The target was a pentatricopeptide repeat-containing protein from Pentapetalae, possibly a single domain of it. The starting design was a helical minibinder of 91 residues, for which no reliable position on the target was found. Every structure and every effect on binding described here was computed by a prediction model, and none was measured.

Target sequence: MVYVVSLNYMRLSGCQLAKWMLGKGQGTTMGTYDTLLLAFDVDKRVDEAESLWNMILHTHTRSISKRLFSRMISLYDHHNMPEKMIEVFADMEELGVRPDEDTVRRIASAFKKLRQEEKQKLVLRRYMSKWKFVHFQDERVRMRRYLSEDEDSIN

Starting design: NNASESEFEEYLEDFYDALKIIARHRPEFVDLFREFKEIYDNGDLDPEELRKVAERVIKRVRKRLKKTSDKNERAVLKYLKREAREILDSL

The predicted pose of the binder on its target:
């Protein structure tokens, strides 16, 4: 699919290609969008991915899958566009879609690249934790630890 | 924001659990645990009463930290202090 799409339909815009593939009855709408966004990522067709993404947001607002949010954030990460990653993440949060661990780590890295360390710490705290157990007086005490913090930052 | 409310409830639960265990073994924390337990079990979660208890816990933790070199006790005390701080920052 990706190779054939790249060779035979290189002149089609991202939205035109999406409509063509959906018109041919290819699987679910969200699955088709995911496949196309991955193809654009691999082929470095970032502007076309953005156009498709904006269409998806406008058309499907409340039914966008977590997978598509993760796909777009990963795409922008691969192409070193941290500000765009954060924009997609803001939409994800506004719509109440909980990010997976990989997405949280990518967003934390994007905040770091933009020198926004306070926001980096907040996103890791909000979505990421590990449990550490400490033995105290024959009791096991459960403590939350955040992945970006060193041992001495448990305060 | 439901995620923000969930974080606050997690801080309260973590604080409760740590303070309960410390109070079980360190008498100077028993009054603070009883006071917090009353606020927490009542469900009213009065912000001013929470603030007073959390601040007093931080102060008492600092005093206890000066008296102990035990690695595990220090870890639990620092954790209790952090959870108290998170409650204060959320009020």
């Amino acid at each position: 699919m990706v190779y054939v799409v790249s060779l035979n339909y290189m002149r089609l815009s991202g939205c035109q290609l999406a409509k063509w593939m959906l018109g041919k009855g290819q699987g679910t709408t969200m699955g088709t969008y995911d496949t196309l966004l991955l193809a654009f990522d691999v082929d470095k067709r970032v502007d076309e991915a953005e156009s498709l993404w904006n269409m998806i947001l406008h058309t499907h607002t409340r039914s966008i899958s977590k997978r598509l949010f993760s796909r777009m954030i990963s795409l922008y990460d691969h192409h070193n566009m941290p500000e765009k990653m954060i924009e997609v993440f803001a939409d994800m949060e506004e719509l109440g879609v909980r990010p997976d661990e990989d997405t949280v780590r990518r967003i934390a890295s994007a905040f770091k690249k933009l020198r926004q360390e306070e926001k980096q710490k907040l996103v890791l705290r909000r979505y990421m934790s590990k449990w550490k157990f400490v033995h105290f007086q024959d009791e096991r005490v459960r403590m939350r630890r955040y992945l970006s913090e060193d041992e001495d930052s448990i305060n | 924001n439901n995620a923000s409310e969930s974080e606050f409830e997690e801080y309260l639960e973590d604080f409760y659990d740590a303070l309960k265990i410390i109070a079980r073994h360190r008498p100077e924390f028993v009054d603070l645990f009883r006071e917090f337990k009353e606020i927490y079990d009542n469900g009213d979660l009065d912000p001013e009463e929470l603030r007073k208890v959390a601040e007093r816990v931080i102060k008492r933790v600092r005093k206890r930290l000066k008296k102990t070199s035990d690695k595990n006790e220090r870890a639990v005390l620092k954790y209790l202090k952090r959870e108290a701080r998170e409650i204060l920052d959320s009020l």

Each trial was built on and compared with the template, the best design up to that point.

## Trial 1

E5K reversed a charge in the binder's first helix, where E5 had no defined partner. Under this substitution, the interface was predicted to become stronger. K5 made no consistent target contact, so the contacts did not explain the gain. E5K entered the template.

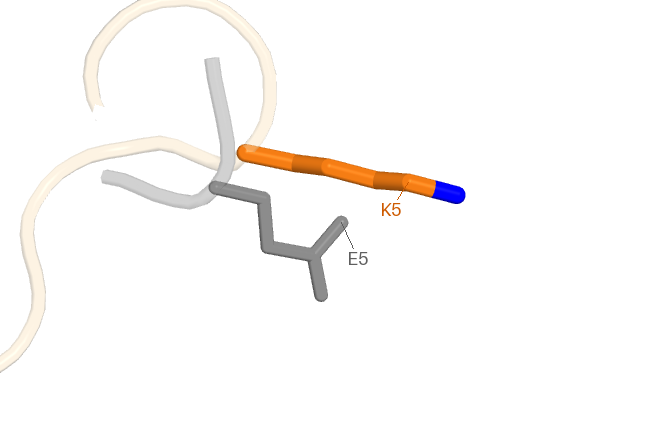
E5K, with no target residue near enough to draw; close-ups show the old side chain in gray, the new one in orange and target residues in blue. In every panel, a dashed line is a polar contact in that particular model; the text goes by what most predictions agree on, which may be fewer bonds.

## Trial 2

V76I and E86L both lay in helix 4, where V76 rested on the target's F136 and V141, and E86 on its Y146. The variant showed essentially no change in predicted affinity. I76 additionally reached target V134 and L86 stayed against Y146, but binder Y79 lost that ring. Small packing gains and losses may have canceled. The template was unchanged.

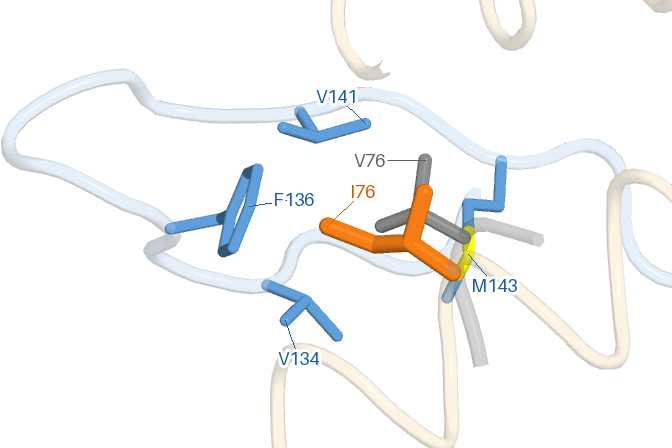
V76I with target V134, F136, V141 and M143.

## Trial 3

E10D shortened a helix 1 acid that formed a salt bridge with target R144. Y79N replaced a helix 4 ring that lay against target M143, R144 and Y146 and hydrogen-bonded to the R144 backbone. In the model, the pair appeared to impair binding. No dependable pose remained. Losing the broad aromatic surface was a plausible cause, though neither substitution was tested alone, and both were dropped.

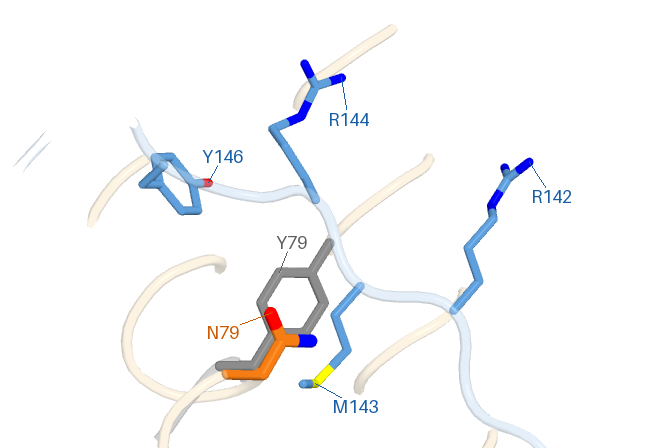
Y79N, overlaid on the template's pose, with target R142, M143, R144 and Y146.

## Trial 4

D17I put a hydrophobic side chain in helix 1, where D17 had no regular target partner. The interface was predicted to be about as strong as before. I17 found no partner either, which probably explained the indifference. The template kept D17.

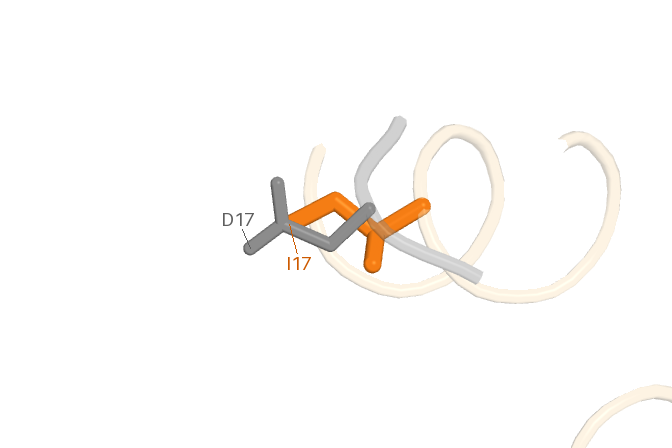
D17I, with no target residue close enough to show.

## Trial 5

G43M added a side chain at a binder loop position with no stable target contact, and V76I enlarged the valine lying on target F136 and V141. Predicted affinity fell. The variant could not be placed with confidence, leaving no contacts to explain the loss. V76I had been tolerated alongside E86L, but that did not establish G43M as the cause. Neither was retained.

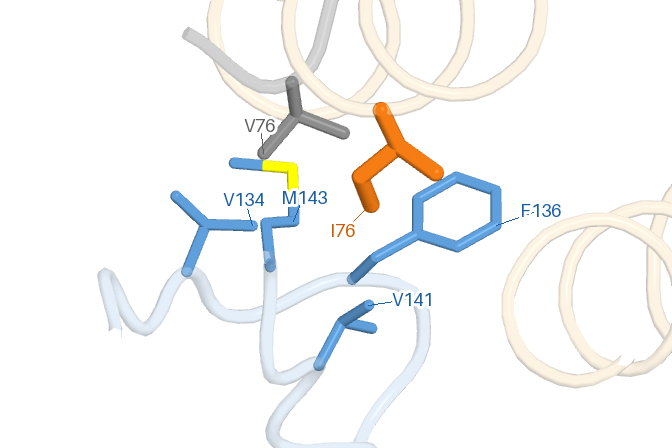
V76I beside target V134, F136, V141 and M143.

## Trial 6

I21E placed an acid in helix 1, where I21 touched target F136 and V141. R26F replaced a loop arginine that also leaned on F136. Modeled together, they appeared to impair binding severely. The pose became uncertain. A charge against this nonpolar patch would probably be costly, although R26F may have contributed. The template stayed as it was.

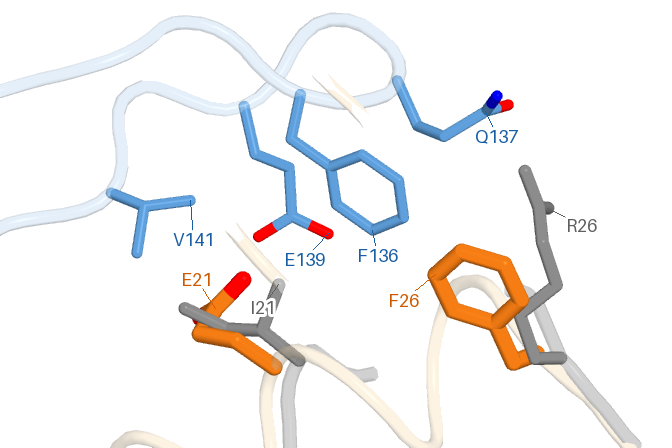
I21E and R26F, superimposed on the template's pose, with target F136, Q137, E139 and V141.

## Trial 7

S6N and E10D both changed helix 1, where S6 had no lasting target contact and E10 paired with target R144. Under these substitutions, the interface was predicted to strengthen.

N6 hydrogen-bonded to the target backbone at L95 and G96 and touched V97. D10 now formed salt bridges with target K66 and R98. Binder E13 engaged both of these and D14 engaged R98, while E83 and E86 lost their packing on target Y146. The gain likely came from the helix's acidic face meeting this basic patch. E10D had also been in the weaker variant of trial 3, so it could not be credited alone. Both substitutions joined the template.

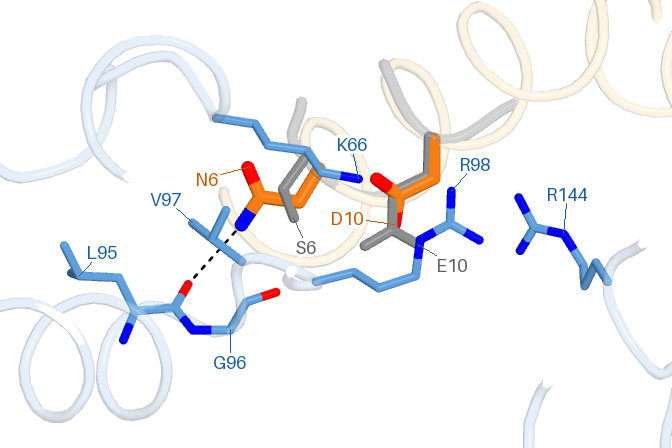
E10D and S6N, with the old binder overlaid on the new pose, near target K66, L95, G96, V97, R98 and R144.

## Trial 8

N42S changed a helix 2 residue that grazed target T28, and G43M changed the neighboring loop glycine, which had no persistent contact. The variant showed a large gain in predicted affinity.

S42 only brushed target T28 and G31, but M43 settled against M30, G31, D34 and R67, and its backbone hydrogen-bonded to T28. Binder E9 gained hydrogen bonds to target S65 and the K66 backbone, while I21 left target F136 and E83 lost its salt bridge with R144. The flexible methionine plausibly supplied a new anchor. Given trial 5, any such benefit seemed to depend on context, perhaps S42 or the altered helix 1. Both substitutions were carried forward.

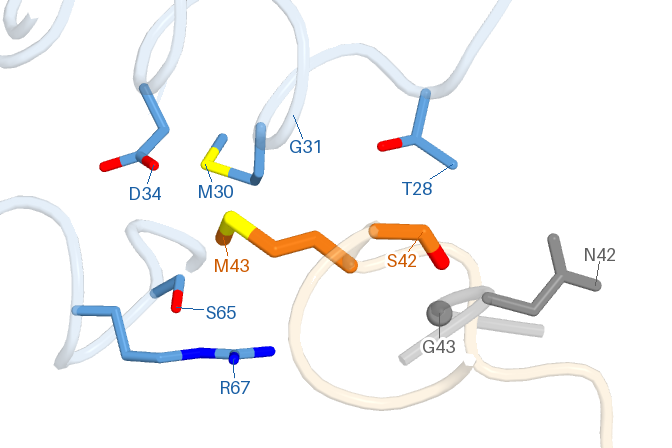
G43M and N42S with target T28, M30, G31, D34, S65 and R67.

## Trial 9

V76Q introduced a polar amide where the helix 4 valine sat on target V134 and V141. This substitution appeared to weaken modeled binding greatly. Q76 touched F136 instead of the two valines, and binder E13 and D14 lost their salt bridges with target R98. Since isoleucine had been tolerated in trial 2, the site seemed to favor a compact hydrophobic side chain. V76 was kept.

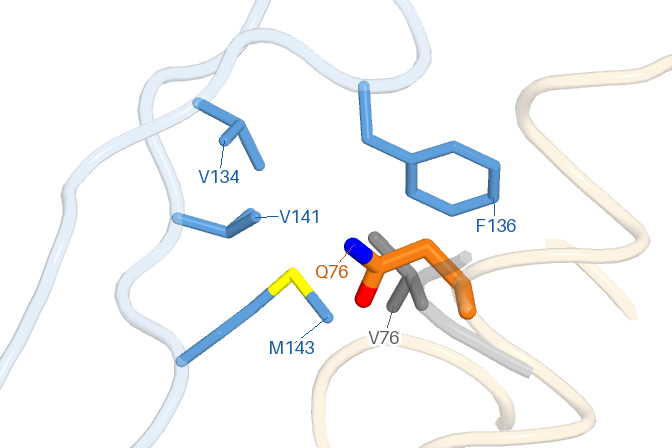
V76Q with target V134, F136, V141 and M143.

## Trial 10

K5H replaced the helix 1 lysine, which now touched target S63. E73K reversed the charge of a helix 4 residue lying on target F136. The interface was predicted to become much weaker. No trustworthy pose emerged. Removing an acid and adding a lysine may have suited this arginine-rich surface poorly, but the two effects could not be separated. Both were discarded.

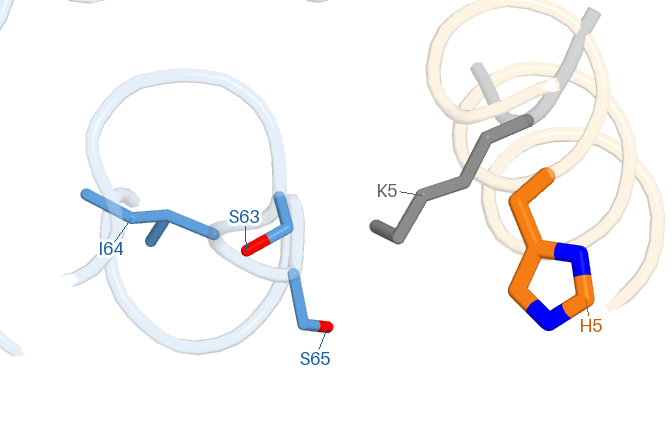
K5H, laid over the template's pose, with target S63, I64 and S65.

## Trial 11

E13D shortened a helix 1 acid that bridged to target K66 and R98 and sat against the like-charged D100. Y79Q removed the ring lying on target M143, R144 and Y146. The result was a loss in predicted affinity.

D13 kept K66 and made a backbone hydrogen bond to R142, but lost R98 and remained near D100. Q79 kept M143 and the bond to the R144 backbone, without packing on R144 or Y146. Binder E9 also lost its hydrogen bonds. Shorter reach and lost aromatic surface may both have mattered, the latter fitting trial 3. The template was retained.

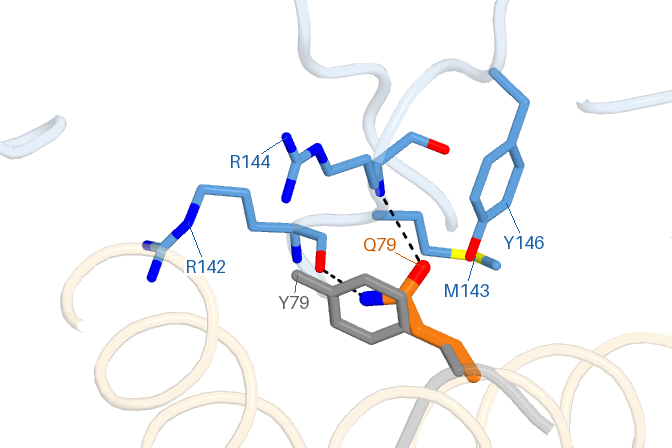
Y79Q with target R142, M143, R144 and Y146.

## Trial 12

E9Y put a ring in helix 1, where E9 hydrogen-bonded to target S65 and the K66 backbone. It came with V76I, at the valine touching target V134 and V141. In the model, the pair appeared to impair binding sharply. The binder no longer had a well-defined position. Tyrosine probably could not reproduce the carboxylate's hydrogen bonds, though V76I had been tolerated only on an earlier template and might have contributed. Neither was adopted.

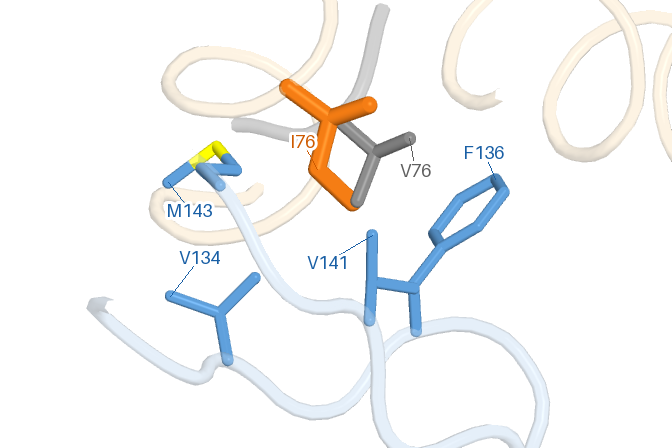
V76I among target V134, F136, V141 and M143.

## Trial 13

R24Q neutralized a helix 1 arginine paired with target E139. Y40D replaced a helix 2 tyrosine that packed against target R67 and hydrogen-bonded to it through the binder's backbone. A much weaker interface was predicted. Q24 scarcely reached E139, D40 held no consistent contact, and binder E9 came away from target S65. Losing either the salt bridge or the ring could have been responsible. The template did not change.

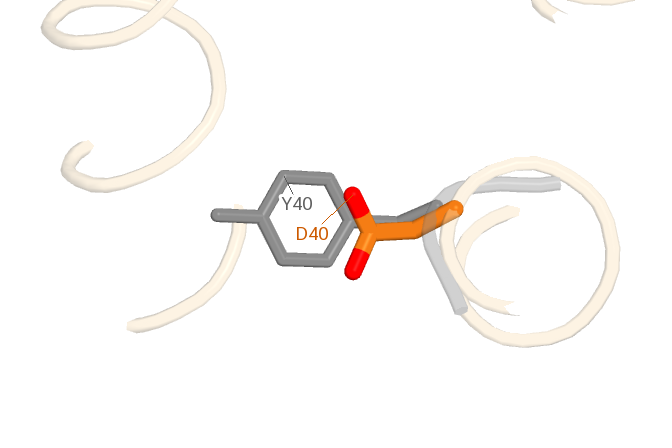
Y40D, with the old binder overlaid on the new pose and no target residue near enough to draw.

## Trial 14

Y11Q and D14I altered helix 1, where Y11 lay on target R144 and D14 formed salt bridges with R98 and R144. Predicted affinity dropped steeply. Q11 made only a glancing contact with R144, and I14 packed on target W131 and R144 but could not pair with a charge. Binder E7 picked up R144, while E9 lost its hydrogen bonds. The new contacts apparently did not replace the ring and the acid. Both substitutions were set aside.

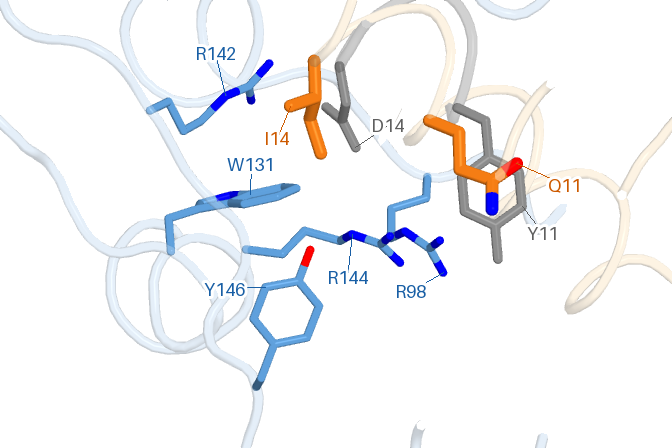
D14I and Y11Q with target R98, W131, R142, R144 and Y146.

## Trial 15

Y40I exchanged the helix 2 tyrosine on target R67 for a branched aliphatic residue. It appeared to weaken modeled binding substantially. I40 made no sustained contact, the binder shifted, and its N6 and E9 lost hydrogen bonds to target G96 and S65. Together with Y40D, this suggested that R67 favored a flat ring, with hydrophobicity alone being insufficient. Y40 was kept.

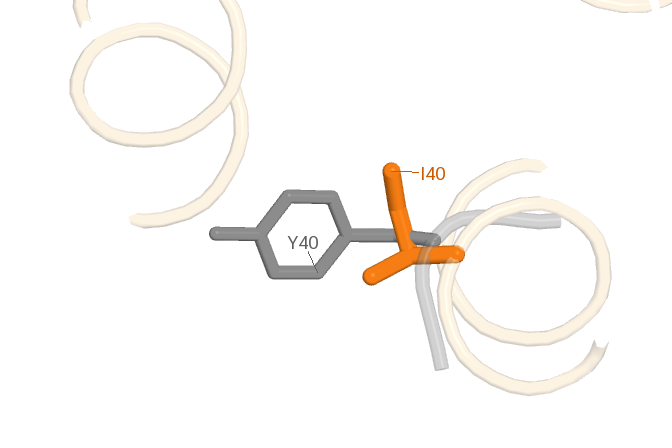
Y40I, with the old binder superimposed on the new pose and no target residue within drawing range.

## The final design

The best design was that of trial 8, carrying E5K, S6N, E10D, N42S and G43M. It had a confidently modeled interface and was predicted to bind far better than the start.

Final sequence: NNASKNEFEDYLEDFYDALKIIARHRPEFVDLFREFKEIYDSMDLDPEELRKVAERVIKRVRKRLKKTSDKNERAVLKYLKREAREILDSL

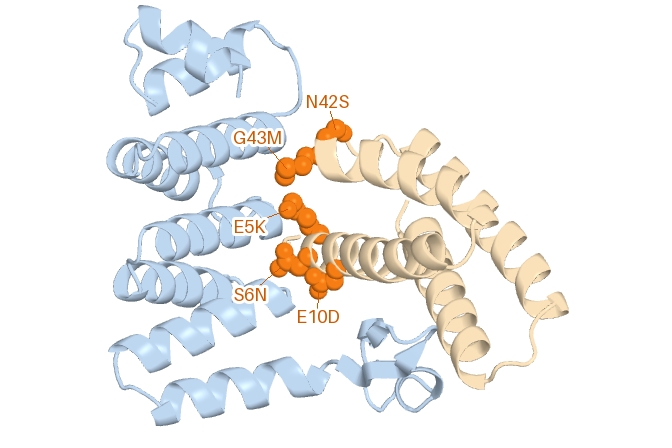
The final complex, with the target in pale blue, the binder in pale orange and side chains that differ from the start as orange spheres.

## What this target wants

The predictions favored an acidic face on binder helix 1. E9 hydrogen-bonded to target S65 and K66, while D10, E13 and D14 shared the target's K66, R98 and R144. D17, though unengaged in trial 4, ended up paired with target R142. Polar partners flanked this face, with binder N6 at the target's G96 backbone and binder R24 at its E139.

Along the target's strands, the predictions favored hydrophobic side chains at binder positions 21 and 76, against V141 and V134, and tyrosines at 11 and 79, against R144 and, for Y79, also M143 and Y146. At the target's helices, they favored binder Y40 on R67 and M43, together with S42, beside M30, G31 and D34.

The clearest things to avoid, each tested alone, were glutamine at binder position 76 and isoleucine in place of the ring at 40. Paired substitutions argued less directly against charging position 21, removing the other tyrosines, or giving up the charges at 9, 14, 24 and 73.